# Reading the interface of a minibinder and a UPF0102 protein

The starting design is a 74-residue minibinder that lays two helices against its target, the UPF0102 protein SAMN04488138_106179 from Rhodobacterales. Every structure and binding outcome here is a prediction from a modeled interface, not a measurement.

Target sequence: MPLDFVPDTDVALRKERGRKAYDFGLSAEAAVARLYQSRGLELLEERWRGRAGEIDLIFRQGEEIVFVEVKASKSFAKAVTHLSAKQMVRLCASAEDYIGRLPKGLLTPMRIDLALVDGVGHVEILENALML

Starting binder sequence: MLTPEERETFERALKRLLQRGKFELLYILEQIEENGLDEDSIEALADFFSRLIERIKELIREFIEWLRERRARQ

On binder helix 1, R20, F23, E24 and Y27 face a helical stretch of the target that includes K86, M88, V89, C92 and E96. Nearer the start of helix 1, T9, R12, A13 and R16 meet the target loop from L106 to P109. Helix 2 reaches the same loop through E58, L59, E62, F63 and W66.

Each variant carries substitutions in the binder and is compared with the parent sequence, the best design up to that point.

## Helix 1 and the surface beneath it

Binder F23 rests against target M88, C92 and L130. What does F23→M do?

Predicted binding is far weaker. Of those partners, M23 keeps only C92. Methionine is hydrophobic too, but its narrow, flexible chain probably cannot cover the patch as a broad ring does.

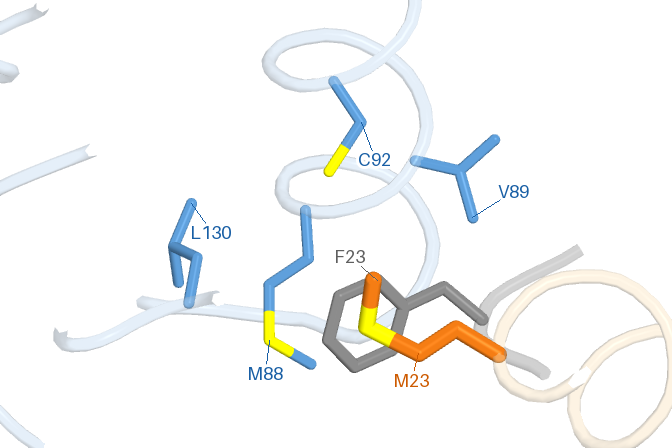
F23→M, with the old side chain in gray, the new one in orange, and target M88, V89, C92 and L130 in blue. In every panel, a dashed line is a polar contact in that particular model; a bond that most other predictions lack is treated as absent in the text.

Binder E24 lies against target V89. What follows from reversing its charge with E24→R?

Computed binding goes down sharply, and the binder can no longer be placed reliably. A contact with uncharged valine does not explain a charge preference, though arginine's extra length or repulsion from nearby binder R20 might contribute.

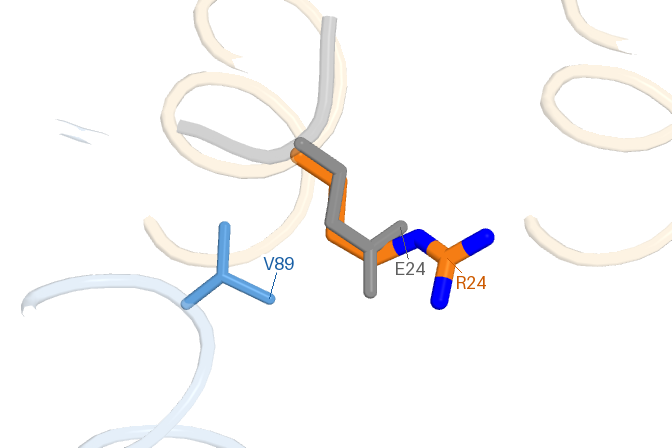
E24→R beside target V89.

Binder A13 touches target L107, while binder E30 only grazes target A85. How does A13→L + E30→W fare?

The pair is expected to reduce affinity greatly, and the model settles on no dependable arrangement. Leucine may crowd L107 where alanine fits, but the bulky tryptophan could also be responsible.

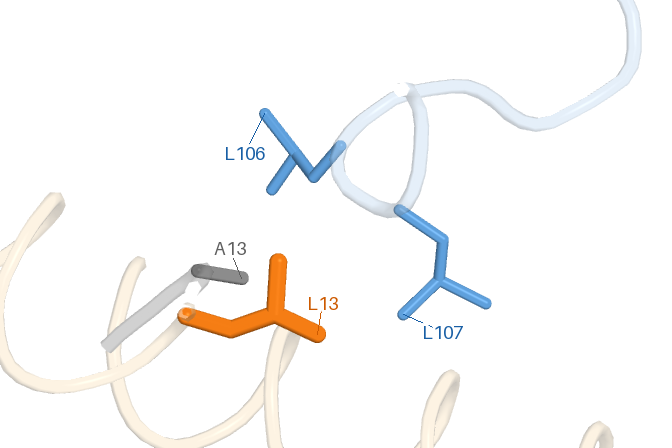
A13→L near target L106 and L107.

What happens with Q19→S + F23→L, given that Q19 contacts target L132 and F23 spans target M88, C92 and L130?

Predicted binding is much reduced. S19 just brushes target M131, and L23 retains only M88. The shrunken footprint at position 23 echoes the methionine result, although shortening residue 19 may add to the loss.

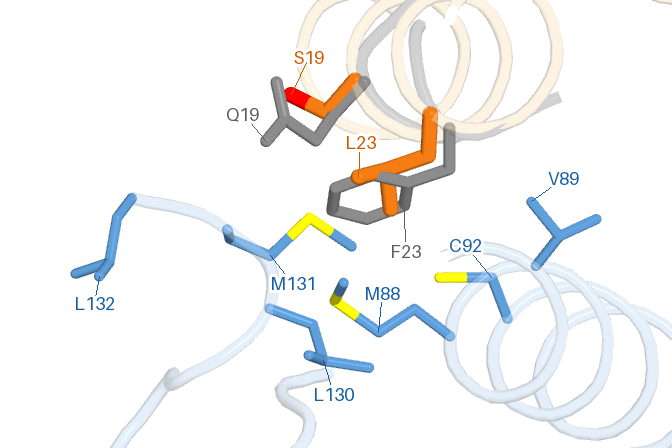
Q19→S + F23→L among target M88, V89, C92, L130, M131 and L132.

## The target's helical face and leucine loop

Binder R20 lies along target C92, A93 and E96, forming a salt bridge with the last, and binder F63 meets target L107. What is the effect of R20→K + F63→V?

This variant is predicted to diminish binding severely, and its contacts are too uncertain to read. Lysine keeps the positive charge but has less reach, while valine removes much of the surface offered to L107. Either could matter.

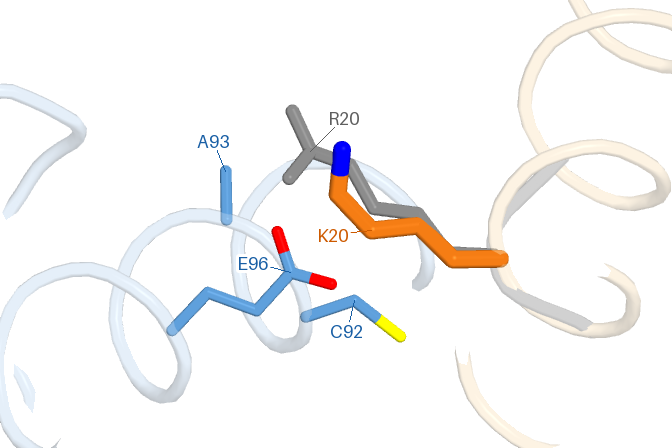
R20→K with target C92, A93 and E96.

How does F23→V affect binding, with valine replacing the ring that contacts target M88, C92 and L130?

Computed binding drops steeply, with no trustworthy placement of the binder. Valine is probably too short to span the patch, and its branching next to the backbone also suits helices poorly.

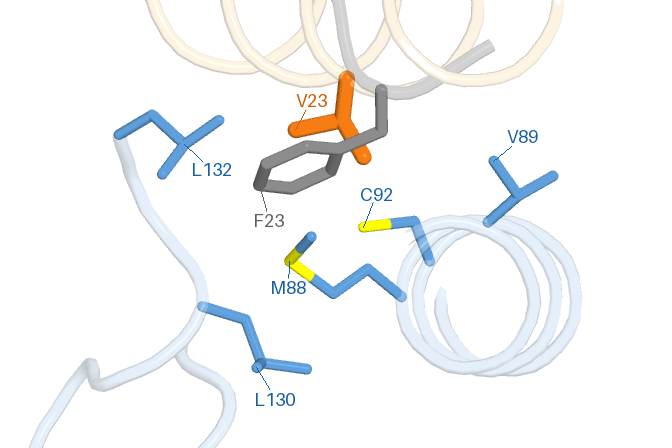
F23→V with target M88, V89, C92, L130 and L132.

On helix 2, L59 sits against target L106 and F63 against target L107. What comes of L59→K + F63→Y?

Predicted binding is far weaker, and the modeled complex is unreliable. Both substitutions bring polar groups to leucine contacts, where they might lose water without finding a partner. Their separate costs are unknown.

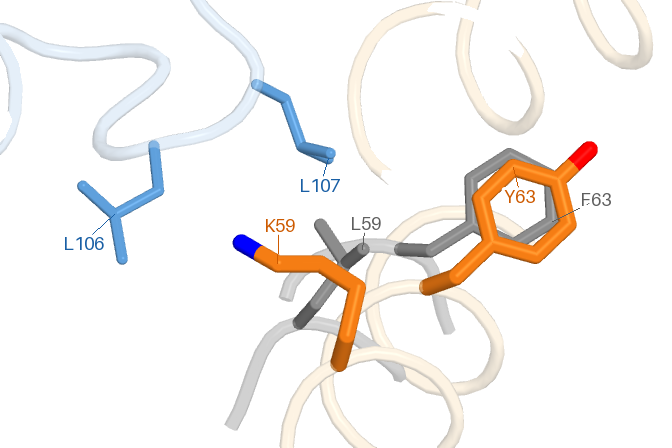
L59→K + F63→Y facing target L106 and L107.

F23→Y adds a hydroxyl to the ring lying on target M88, C92 and L130. How does the prediction respond?

Predicted binding is improved, and this variant becomes the parent sequence. Y23 keeps those contacts and adds a hydrogen bond to the backbone of target L130. The likely advantage is that the ring still covers the nonpolar patch while the hydroxyl finds a polar partner at its edge.

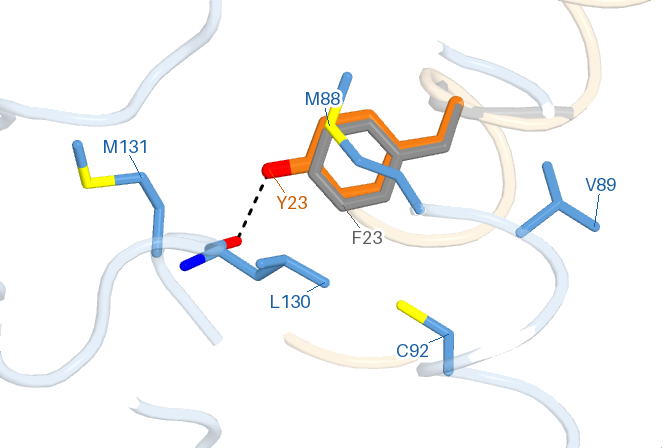
F23→Y, with the old binder laid onto the new pose, near target M88, V89, C92, L130 and M131.

Binder T9 touches target L107, and Y23 now covers target M88, C92 and L130 while bonding to the L130 backbone. What does T9→M + Y23→M do?

Computed binding falls a long way, leaving no credible bound geometry. Losing both ring and hydroxyl is a plausible cause, given the earlier result for methionine alone at position 23. Little can be concluded about M9.

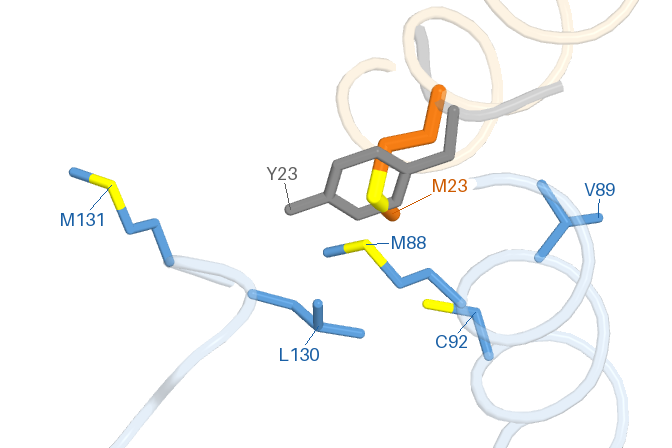
Y23→M beside target M88, V89, C92, L130 and M131.

Binder L26 contacts target A85, and binder E62 both touches target L106 and hydrogen-bonds to its backbone. What is expected of L26→I + E62→Q?

The pair is expected to enhance affinity, and both substitutions join the parent sequence. I26 and Q62 keep the same contacts, while binder E58 loses its contact with L106, so the contacts do not explain the gain. A neutral amide may suit the nonpolar loop better than a carboxylate, but neither substitution is tested alone.

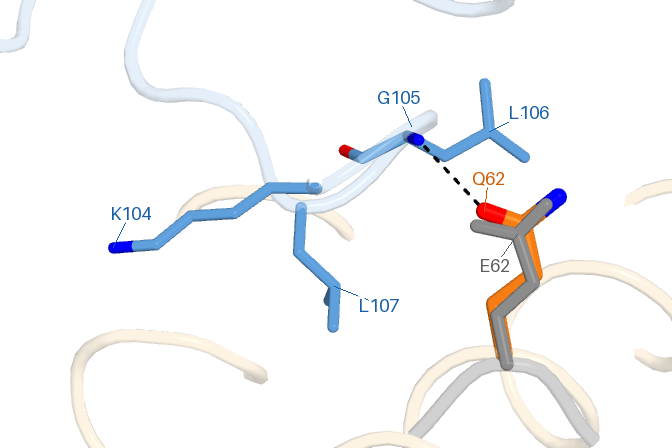
E62→Q beside target K104, G105, L106 and L107.

## Polar side chains in the middle of helix 1

In the current parent sequence, R20 leans on target C92 and A93 and forms a salt bridge with target E96. What does R20→K do by itself?

Predicted binding is weaker, so arginine stays. K20 still touches C92, A93 and E96 and keeps the salt bridge, suggesting that charge is only part of the requirement. Arginine's flat guanidinium group may offer better hydrogen-bond geometry. The loss is milder than with R20→K + F63→V, which hints that F63 matters, although the parent sequences differ.

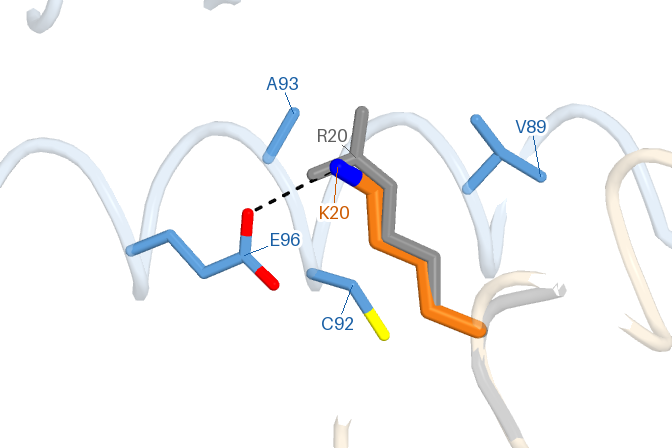
R20→K facing target V89, C92, A93 and E96.

Binder K15 makes only glancing contact with target M131. How does K15→F compare?

Predicted binding is essentially unchanged, and the substitution is not kept. F15 finds no lasting partner on the target, so its added hydrophobic surface apparently goes unused.

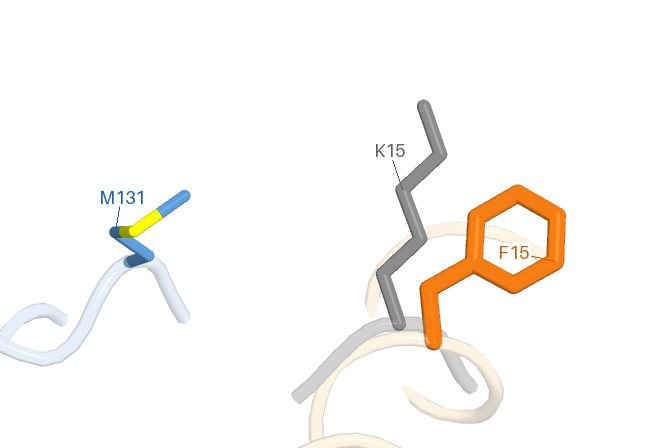
K15→F near target M131.

Binder R16 now hydrogen-bonds to the backbone of target L106 and touches target M110 and L130. Binder Q19 bonds to the L130 backbone and contacts L130 and M131. What results from R16→N + Q19→T?

Computed binding goes up, and both substitutions are carried forward. N16 rests against M110 and T19 against M131, with neither backbone bond retained. The contacts alone do not account for this. Shorter side chains may give up less freedom on binding or let the helix settle more comfortably, but the credit belongs to the pair.

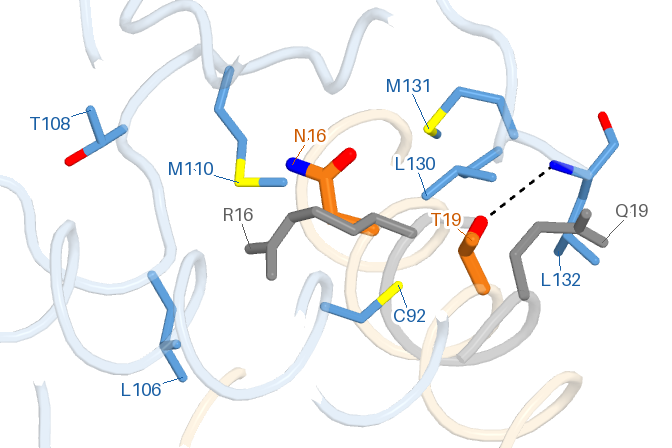
R16→N + Q19→T among target C92, L106, T108, M110, L130, M131 and L132.

## The rim and the central patch

Binder E30 skims target A85, and binder E54 has no persistent target contact. What does E30→D + E54→D change?

Computed binding stays about level, and the parent sequence is retained. D30 still skims A85, and D54 remains without a partner. Both keep their charge and probably lie too far out for a small change in length to matter.

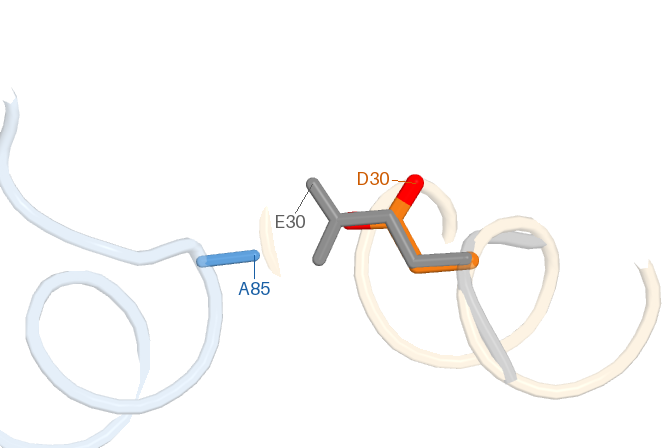
E30→D next to target A85.

Binder R12 hydrogen-bonds to the backbone of target L107 and lies against target P109. What happens with R12→P?

Predicted binding is about the same, so R12 stays. P12 has no stable target contact, and the interface shifts. Binder N16 gains a hydrogen bond to the target M110 backbone, and binder T19 and R20 reach target L130. Meanwhile R20 loses its packing against target A93 and E96, and binder Y23 leaves target C92. These gains and losses may offset one another, even though proline usually strains a helix.

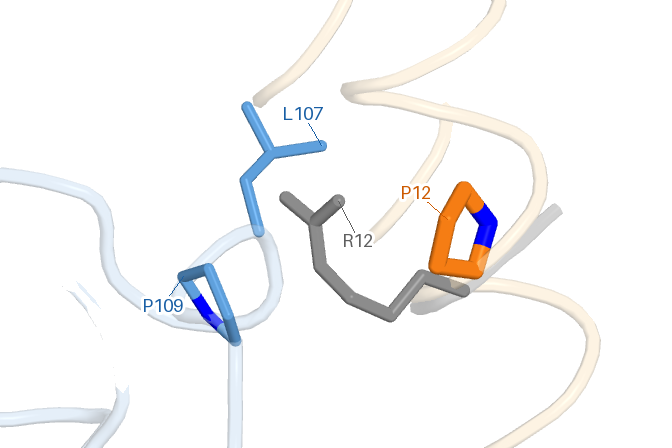
R12→P with target L107 and P109.

R12 engages target L107 and P109, while Y23 covers target M88, V89, C92 and L130 and bonds to the L130 backbone. How does R12→F + Y23→M fare?

The pair is predicted to diminish binding and is set aside. F12 makes no lasting contact, and M23 only grazes V89 and L130. Binder R20 and I26 also lose target A93 and A85, respectively. Binder N16 gains a bond to the target M110 backbone, T19 reaches L130 and Y27 reaches A85, but these apparently fail to compensate. Since R12→P is tolerated, losing tyrosine is the likelier cause.

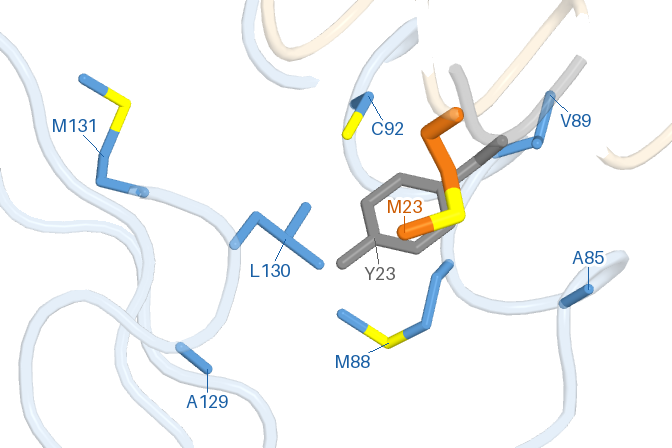
Y23→M among target A85, M88, V89, C92, A129, L130 and M131.

## The whole interface

The best design carries R16→N + Q19→T + F23→Y + L26→I + E62→Q, and its predicted binding is far stronger than that of the starting design, with a confidently modeled interface.

Final binder sequence: MLTPEERETFERALKNLLTRGKYELIYILEQIEENGLDEDSIEALADFFSRLIERIKELIRQFIEWLRERRARQ

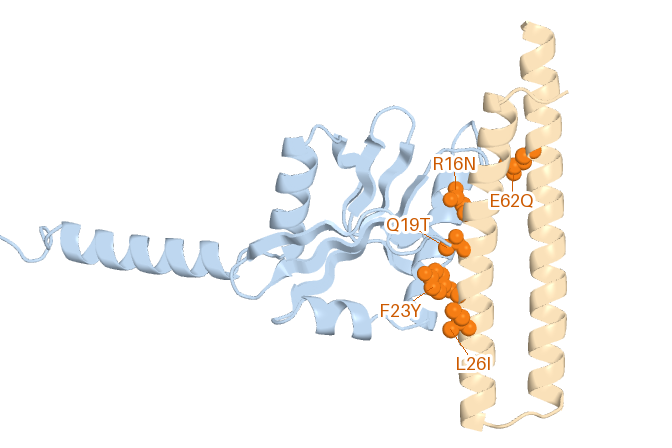
The final complex, with the target in pale blue, the binder in pale orange, and side chains that differ from the start as orange spheres.

The predictions most clearly favor an aromatic ring at binder position 23, preferably tyrosine, which covers target M88, V89, C92 and L130 and bonds to the L130 backbone. Beside it, they prefer arginine to lysine at position 20, opposite target E96, which also forms a salt bridge with binder R55 in the final model.

Around target L106 and L107, they favor keeping the binder's small A13 and hydrophobic L59 and F63, though this evidence comes from paired substitutions. The benefits of N16 with T19, and of I26 with Q62, are likewise known only as pairs. Binder positions 12, 15, 30 and 54 tolerate some change without a predicted gain.

The predictions argue against nonaromatic side chains at position 23, arginine at 24, added bulk at 13 and 30 together, and polar replacements at 59 and 63 together.